# Shaping a minibinder against an EthD family reductase

The target is an EthD family reductase from Halobacteria, and the sequence used here may be a single domain of it.

Target sequence: MTKLAITLRRREGTSFEEFREYYREEHAPLAADLPGLERYAVSFPSDPESASYDALAELYFPDGETMAAAFDSDLGREVTTDAETFADMDAAERVVLEEDVVVD

Starting minibinder, 92 residues: SELYERAMRILRENKGKPFTEEQIELVIEYLHDYFRRFPFLPDFSDEEIDELGREIIEAIEKADEELLEKVAKKYGPGIIGFFRRVRKIIRQ

A model of the two together, with the target as the first chain:
């Protein structure tokens, strides 16, 4: 099980509410159809004004090959392009992780 | 929102059928609201948004996916999610 974690920040000149509303209504539903995606969650800070980032995306794939193929697909390219529309992708940090579940 | 749900219902109900004038006005009103809500979307003029609405309505009336894809290319990547939803209406 391969996990992708992405921290995202809103673009300059946009409010947190505009960012979160678009993410929930437009971006997340688009990304939810990524091929091979097994689990997907988007989290938003309880206090955006004091947080280091505006959203955390967590995407789960069976393996790294499946993940790479998903983002290389036509939909994967559309997801990436859509993210650039509403998020500051230069500030985004992504990391591929192996998750150890301690309590389930 | 209520406006979104009404607009999407109208598009679904009129696949392959002509729209009434009131239905056309509501779909175009939704599109204007959509572009006002999200400042990071492309800055289309009111006239361009009206044209987008009429082109989408034509594609739905004709159940014409090829025409919809032409419209999607014209307006670019900034509204991918919207076109994906409209595309689903024509397909199902």
């Amino acid at each position: 099980m391969t996990k992708l974690a992405i921290t995202l920040r809103r673009r300059e000149g946009t409010s947190f509410e505009e960012f979160r509303e678009y993410y929930r209504e437009e971006h997340a539903p688009l990304a939810a159809d990524l091929p091979g995606l097994e689990r997907y969650a988007v989290s938003f800070p309880s206090d955006p004004e004091s947080a280091s980032y505006d959203a955390l995306a967590e995407l789960y794939f069976p393996d790294g090959e499946t993940m790479a193929a998903a983002f290389d697909s036509d939909l994967g390219r559309e997801v990436t392009t859509d993210a650039e529309t509403f998020a500051d992708m230069d500030a985004a940090e992504r990391v591929v992780l192996e998750e150890d579940v301690v309590v389930d | 929102s209520e406006l979104y749900e009404r607009a999407m219902r109208i598009l679904r109900e009129n696949k392959g059928k002509p729209f009434t004038e009131e239905q056309i006005e509501l779909v175009i009103e939704y599109l204007h609201d959509y572009f006002r809500r999200f400042p990071f979307l492309p800055d289309f003029s009111d006239e361009e948004i009206d044209e987008l609405g009429r082109e989408i309505i034509e594609a739905i009336e004709k159940a014409d996916e090829e025409l919809l894809e032409k419209v999607a290319k014209k307006y670019g990547p900034g509204i991918i999610g919207f076109f994906r939803r409209v595309r689903k209406i024509i397909r199902q």

The site is mostly helical and strongly acidic. Target residues E18, E21, E25, E26, D33, E78 and D82 supply negative charge, while Y22, L30, L75 and F86 offer nonpolar surface. The binder faces them mainly with helix 2, the loop after it, and helix 5.

All structures and binding changes here are computed from predicted interfaces, not measured. Each step edits the best design so far.

## The loop and its neighboring helices

Step 1 makes F40W and R85Y. In the binder's loop, F40 rests against target T14, E18, Y22, T85 and F86, while R85 in helix 5 forms a salt bridge with target E26. Is binding stronger or weaker?

Prediction: Weaker. No reliable bound arrangement emerges, and both edits are dropped. Tryptophan may be too bulky, the lost charge may matter, or both.

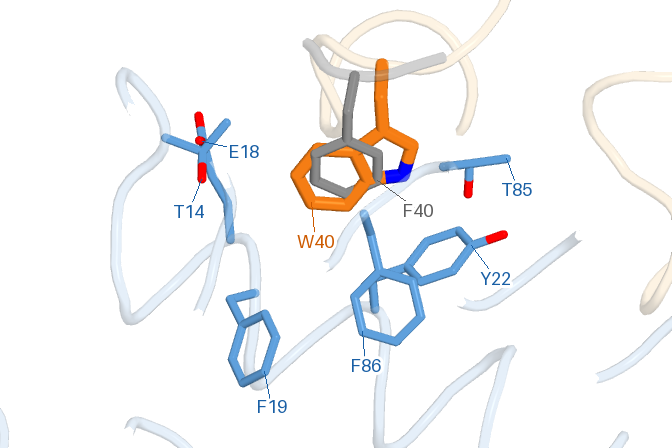
F40W near target Y22, T85 and F86, with the old side chain gray, the new one orange and target residues blue. Each close-up shows one of several predicted models, with close polar atoms joined by dashes; a bond that most other predictions lack is treated as absent in the text.

Step 2 makes Y34R and R84H. Y34 in the binder's helix 2 leans on target E26, and R84 in helix 5 pairs with target D33. Would these edits tighten or loosen the grip?

Prediction: Tighten it greatly, so both carry forward. R34 adds a salt bridge to target E26, while H84 hydrogen-bonds to target D33 and nestles against L30 and L75. Charge pairing and a closer fit could each contribute.

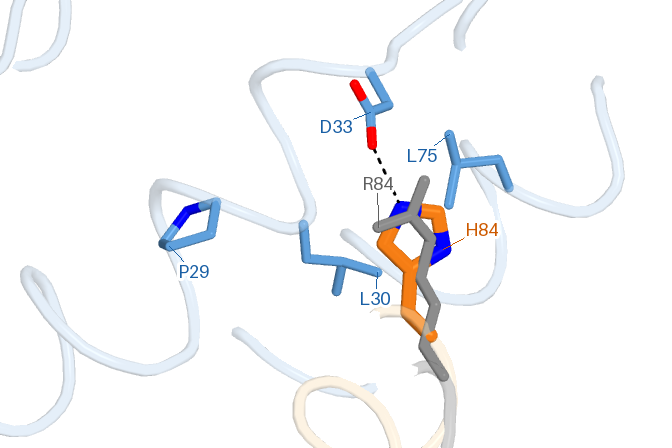
R84H beside target L30, D33 and L75.

Step 3 makes D46E and H84R. Binder D46, in helix 3, has no lasting target contact, whereas H84 touches target L30, D33 and L75. What is the consequence for binding?

Prediction: Much reduced binding. E46 also makes no lasting contact, which points to H84R as the likely cause. Arginine still reaches both leucines and forms a salt bridge with target D33, so a compact ring seems to matter more here than charge.

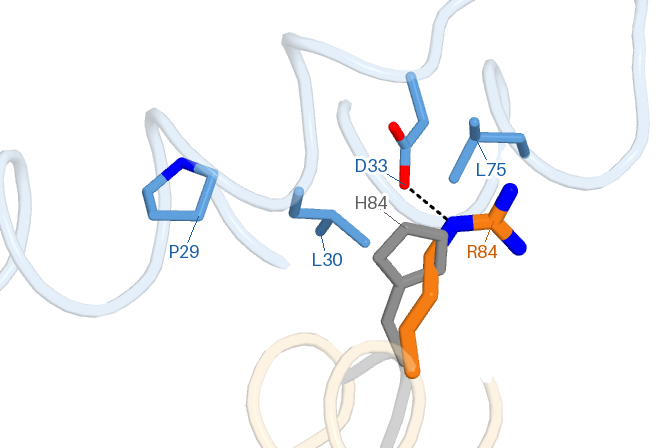
H84R beside target L30, D33 and L75.

Step 4 makes F40A and G81Y. Binder F40 lies against target T14, Y22, T85 and F86, and G81 in helix 5 only grazes target E26 and D82. How does this variant stack up against the best design so far?

Prediction: Far behind it. The binder cannot be placed with confidence. Alanine removes a broad packing surface, and tyrosine may not fit where glycine sits.

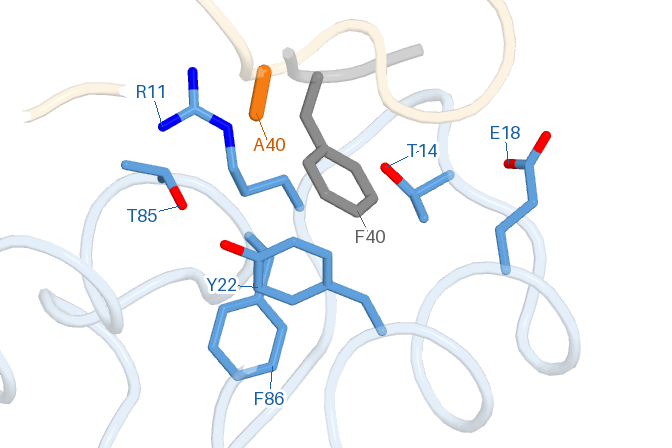
F40A near target T14, Y22, T85 and F86.

## The loop's first residues and the acidic helix opposite

Step 5 makes F38Y. In the binder's loop, F38 touches target E21 and Y22. Which word fits the variant's binding, stronger or weaker?

Prediction: Neither; about equal, so F38 stays. Tyrosine contacts target E18 and Y22 and hydrogen-bonds to E21. Gains may be offset by losses, including the salt bridge from binder R37 to target E25.

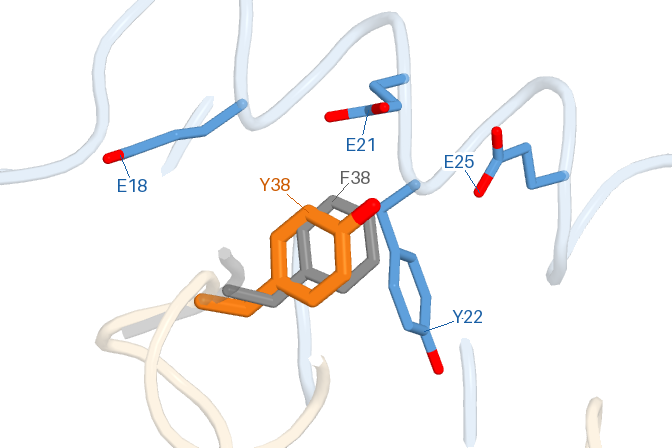
F38Y among target E18, E21, Y22 and E25.

Step 6 makes F38V and H84W. Binder F38 meets target E21 and Y22, and H84 meets target L30, D33 and L75. Does the grip tighten or loosen?

Prediction: It loosens sharply. W84 keeps histidine's partners, while V38 touches target Y22, E25 and E26. Binder F82 and R85 lose hydrogen bonds to the target, so the smaller valine or the larger tryptophan may shift the binder's seating.

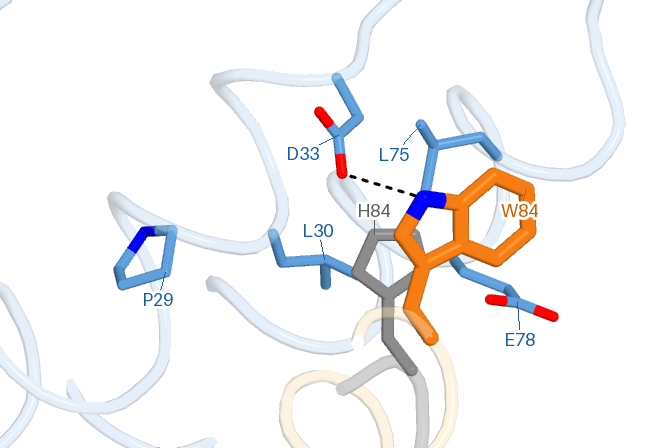
H84W beside target L30, D33 and L75.

Step 7 makes P39S. This binder loop proline rests on target E18. What happens to binding?

Prediction: It is enhanced, and S39 carries forward. Serine hydrogen-bonds to target E18 through both side chain and backbone. Proline has neither a hydroxyl nor a backbone NH, which plausibly explains the gain. Binder F38 also reaches E18, although binder L41 leaves target Y22.

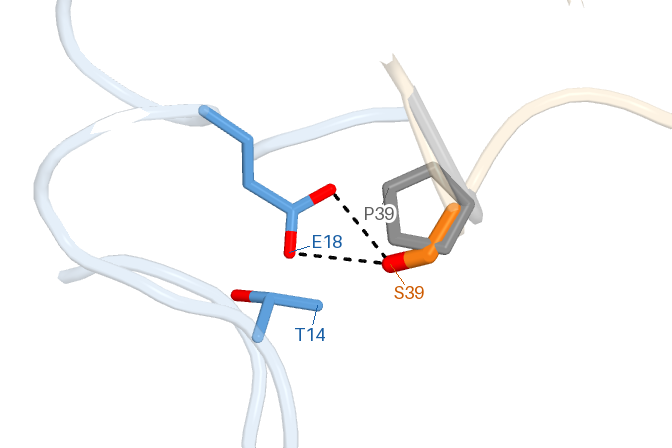
P39S next to target T14 and E18.

Step 8 makes F38N and R85H. Binder F38 now touches target E18, E21 and Y22, while R85 pairs with target E26 and hydrogen-bonds to the backbone of E25. Is the variant ahead of the best design so far or behind it?

Prediction: Far behind, with no dependable model of the complex. Losing the aromatic ring, the long positive side chain, or both could be responsible.

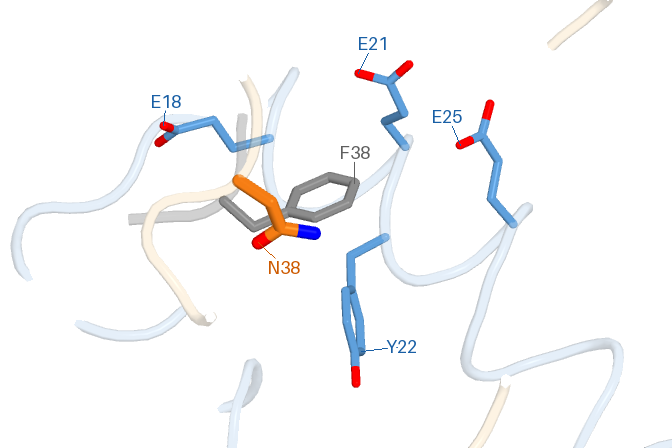
F38N among target E18, E21, Y22 and E25.

Step 9 makes F38R and H84R, replacing the binder rings that lie on target E18, E21 and Y22 and on target L30, D33 and L75, respectively. Stronger or weaker?

Prediction: Much weaker. R38 forms salt bridges with target E21, E25 and E26, and R84 with target E78, but binder R37 loses its bridge to E25. Exposed charge pairs compete with water and may not make up for well-fitted rings.

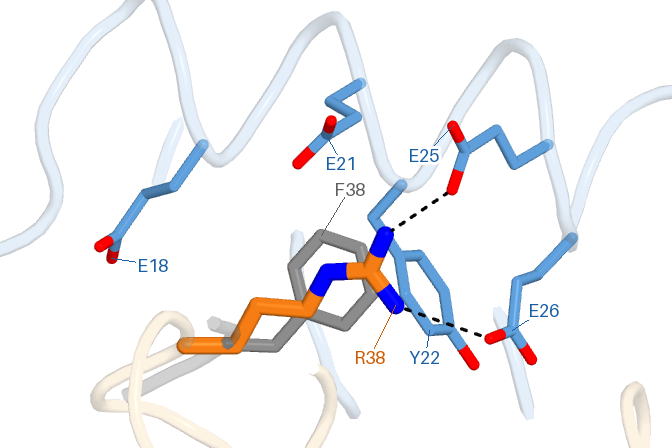
F38R among target E21, Y22, E25 and E26.

## Charge and shape across the interface

Step 10 makes R34W and I80L. Binder R34 pairs with target E26, and I80 in helix 5 sits against target L30, E78 and T81. Would the hold tighten or loosen?

Prediction: Loosen considerably. W34 hydrogen-bonds to target E26 but offers no charge, and L80 loses target L30. Either the missing salt bridge or leucine's different branching could account for this.

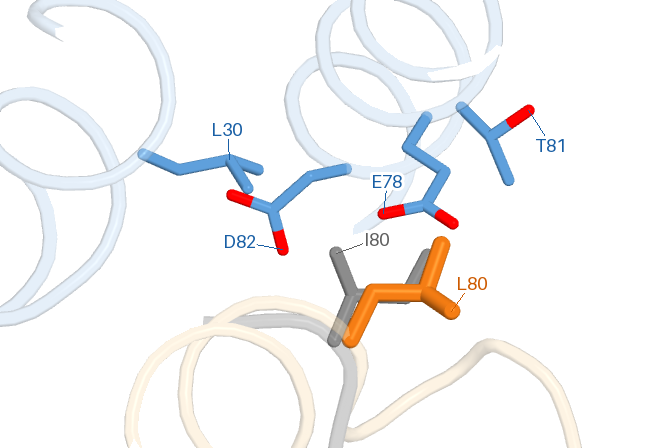
I80L near target L30, E78, T81 and D82.

Step 11 makes R34E and H84N. Binder R34 bridges to target E26, while H84 contacts target L30, D33 and L75. How does binding respond?

Prediction: It is greatly reduced. E34 puts negative charge near target E25 and E26, and N84 retains only target L30. Repulsion and lost contact probably both contribute.

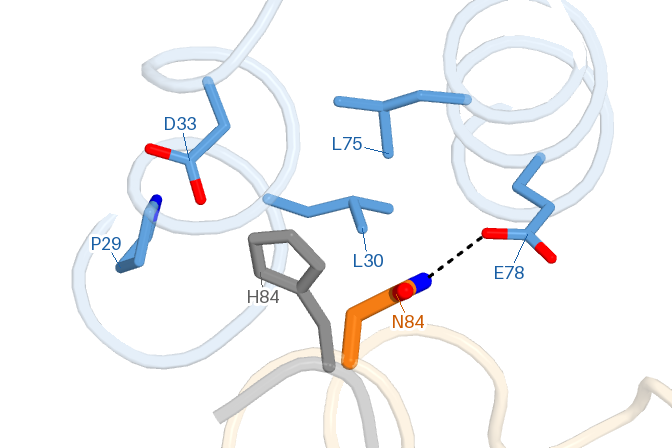
H84N beside target L30, D33 and L75.

Step 12 makes F38I, changing the binder loop residue that lies on target E18, E21 and Y22. Where does it stand against the best design so far?

Prediction: Far behind it. Isoleucine keeps only target Y22, and binder Y30, R37 and F40 lose contacts too. This lone edit suggests that being hydrophobic is not enough, and that the position needs a flat ring.

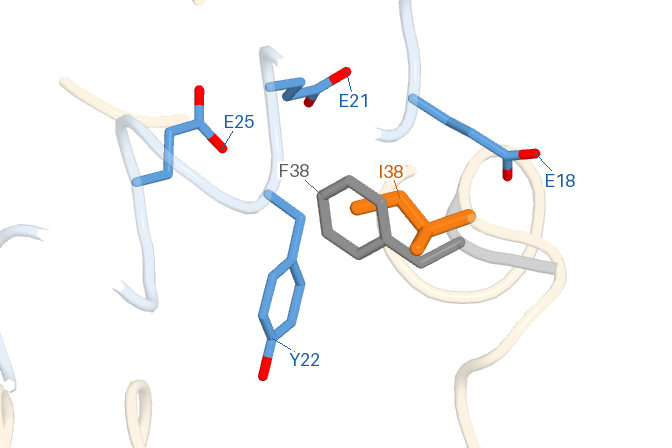
F38I among target E18, E21, Y22 and E25.

Step 13 makes R34E and F40S. Binder R34 pairs with target E26, and F40 fits against target E18, Y22, T85 and F86. Is binding stronger or weaker?

Prediction: Much weaker. The binder's placement is too uncertain to assign contacts, but charge repulsion and loss of the ring are both plausible causes.

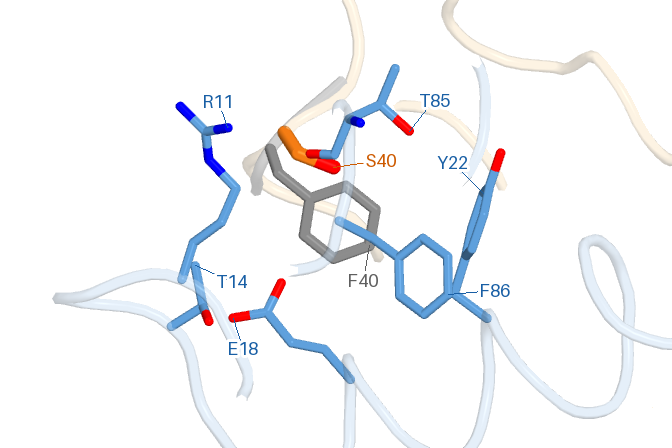
F40S, with the variant overlaid on the earlier design's pose, near target Y22, T85 and F86.

Step 14 makes S39D and R87K. Binder S39 hydrogen-bonds to target E18, while R87 in helix 5 only brushes target E78. Would these edits tighten or loosen the grip?

Prediction: Loosen it greatly. D39 keeps the backbone hydrogen bond but sets a negative charge beside target E18, and K87 makes no lasting contact. Repulsion seems the likelier cause, though the edits are not tested separately.

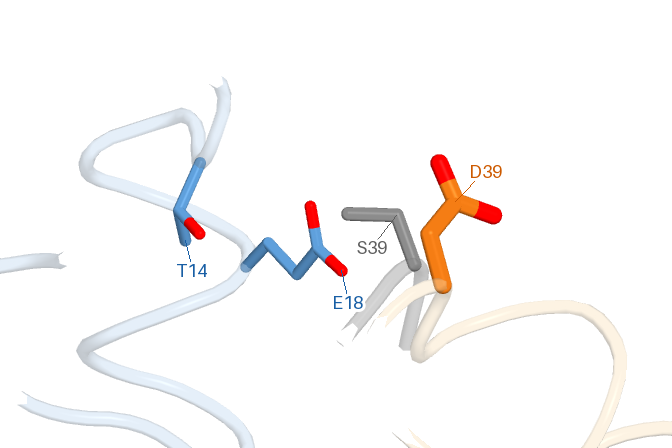
S39D next to target T14 and E18.

## Helix 5 and the loop's aromatic positions

Step 15 makes F82L and F83A in the binder's helix 5. F82 hydrogen-bonds to target E26 through its backbone, and F83 has no persistent partner on the target. What is the consequence for binding?

Prediction: Enhanced binding, and both edits carry forward. L82 keeps the backbone bond, A83 gains no partner, and binder Y30 loses its hydrogen bond to target E26. The contacts do not explain the improvement.

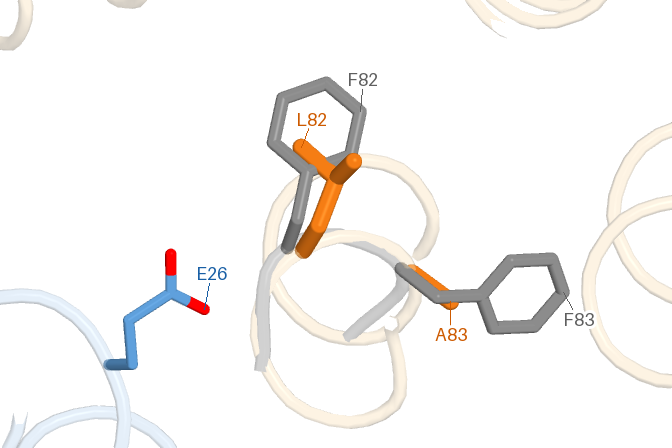
F82L and F83A, shown with target E26.

Step 16 makes F38R and I80P. Binder F38 touches target E18, E21 and Y22, and I80 touches target L30, E78, T81 and D82. How does the variant compare with the best design so far?

Prediction: It falls far behind. R38 again pairs with target E21, E25 and E26 while binder R37 loses E25. P80 retains only target D82 and may distort its helix, so either edit could be costly.

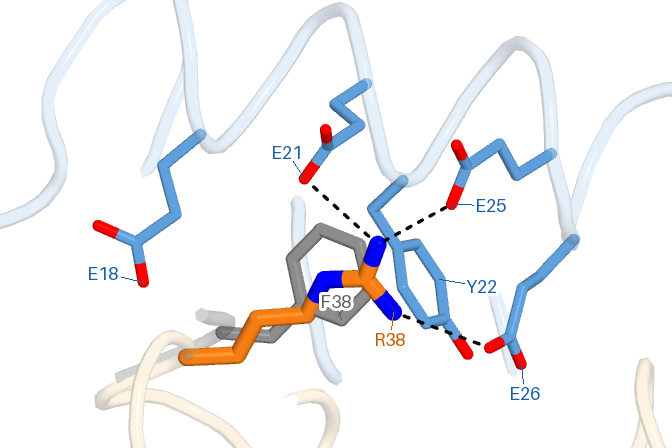
F38R facing target E21, Y22, E25 and E26.

Step 17 makes F40Y and L82R. Binder F40 rests on target E18, Y22, T85 and F86, and the backbone of L82 bonds to target E26. Stronger or weaker?

Prediction: Much weaker. Y40 adds hydrogen bonds to target T14 and the F19 backbone, and R82 trades the backbone bond for a salt bridge. However, binder S1 and Y4 lose hold of target E25. The new polar groups may cost more to accommodate than their bonds return.

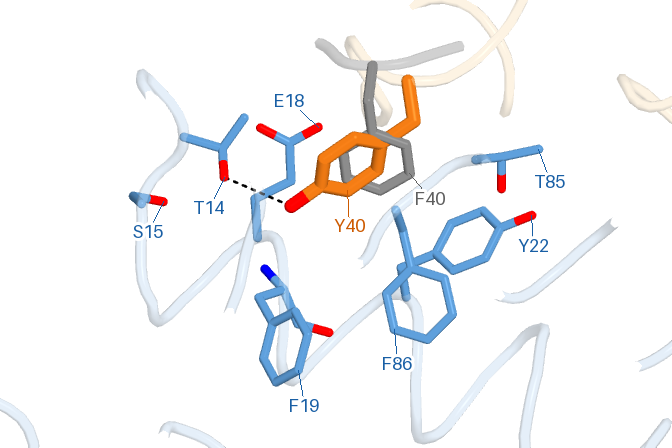
F40Y near target T14, F19, Y22 and F86.

Step 18 makes F38I and I80R. Binder F38 lies on target E18, E21 and Y22, and I80 on target L30, E78, T81 and D82. Does the grip tighten or loosen?

Prediction: It loosens sharply. R80 keeps isoleucine's partners and adds a salt bridge to target D82, while I38 holds only target Y22. F38I alone is very costly in step 12, so it may suffice here, leaving the effect of I80R unclear.

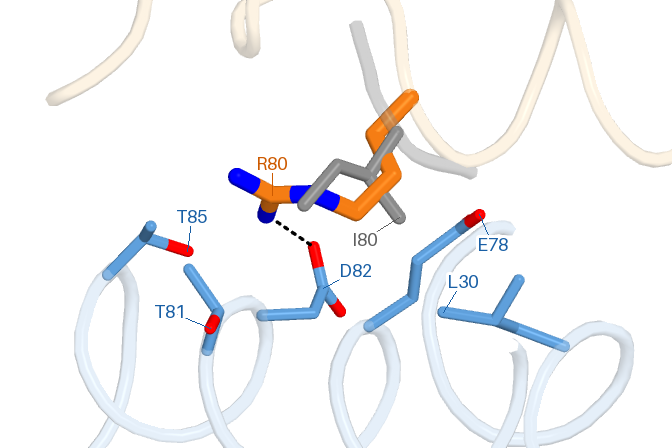
I80R near target L30, E78, T81 and D82.

## The whole interface

The best design overall comes from step 15. It carries Y34R, P39S, F82L, F83A and R84H, has a confidently modelled interface, and is predicted to bind far better than the start.

Final sequence: SELYERAMRILRENKGKPFTEEQIELVIEYLHDRFRRFSFLPDFSDEEIDELGREIIEAIEKADEELLEKVAKKYGPGIIGLAHRVRKIIRQ

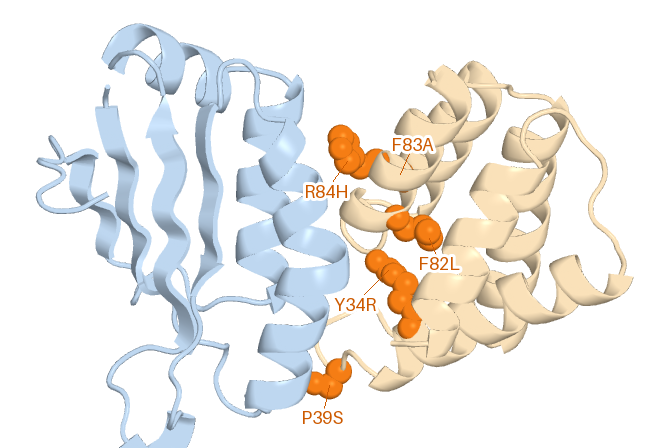
The final complex, with the target pale blue, the binder pale orange and side chains that differ from the start as orange spheres.

In the binder's loop, the predictions favor aromatic rings against target Y22: phenylalanine or tyrosine at 38, and phenylalanine at 40, although 40 is only ever changed alongside another position. Between them, they favor a small, neutral hydrogen-bond donor, serine 39, facing target E18.

Along the acidic helix, the favored design sets binder R34, R37 and R85 against target E21, E25 and E26. Around target L30, it uses a branched nonpolar side chain, binder I80, and a compact ring, binder H84, which also hydrogen-bonds to target D33. Binder L82 and A83 are favored as a pair, for reasons that remain unclear.

The predictions argue against acidic residues at binder 34 or 39, against removing the rings at 38 or 40, and against arginine at 84. Even on this acidic target, extra salt bridges do not guarantee better predicted binding, and positive charge appears most useful where it leaves those close-fitting rings in place.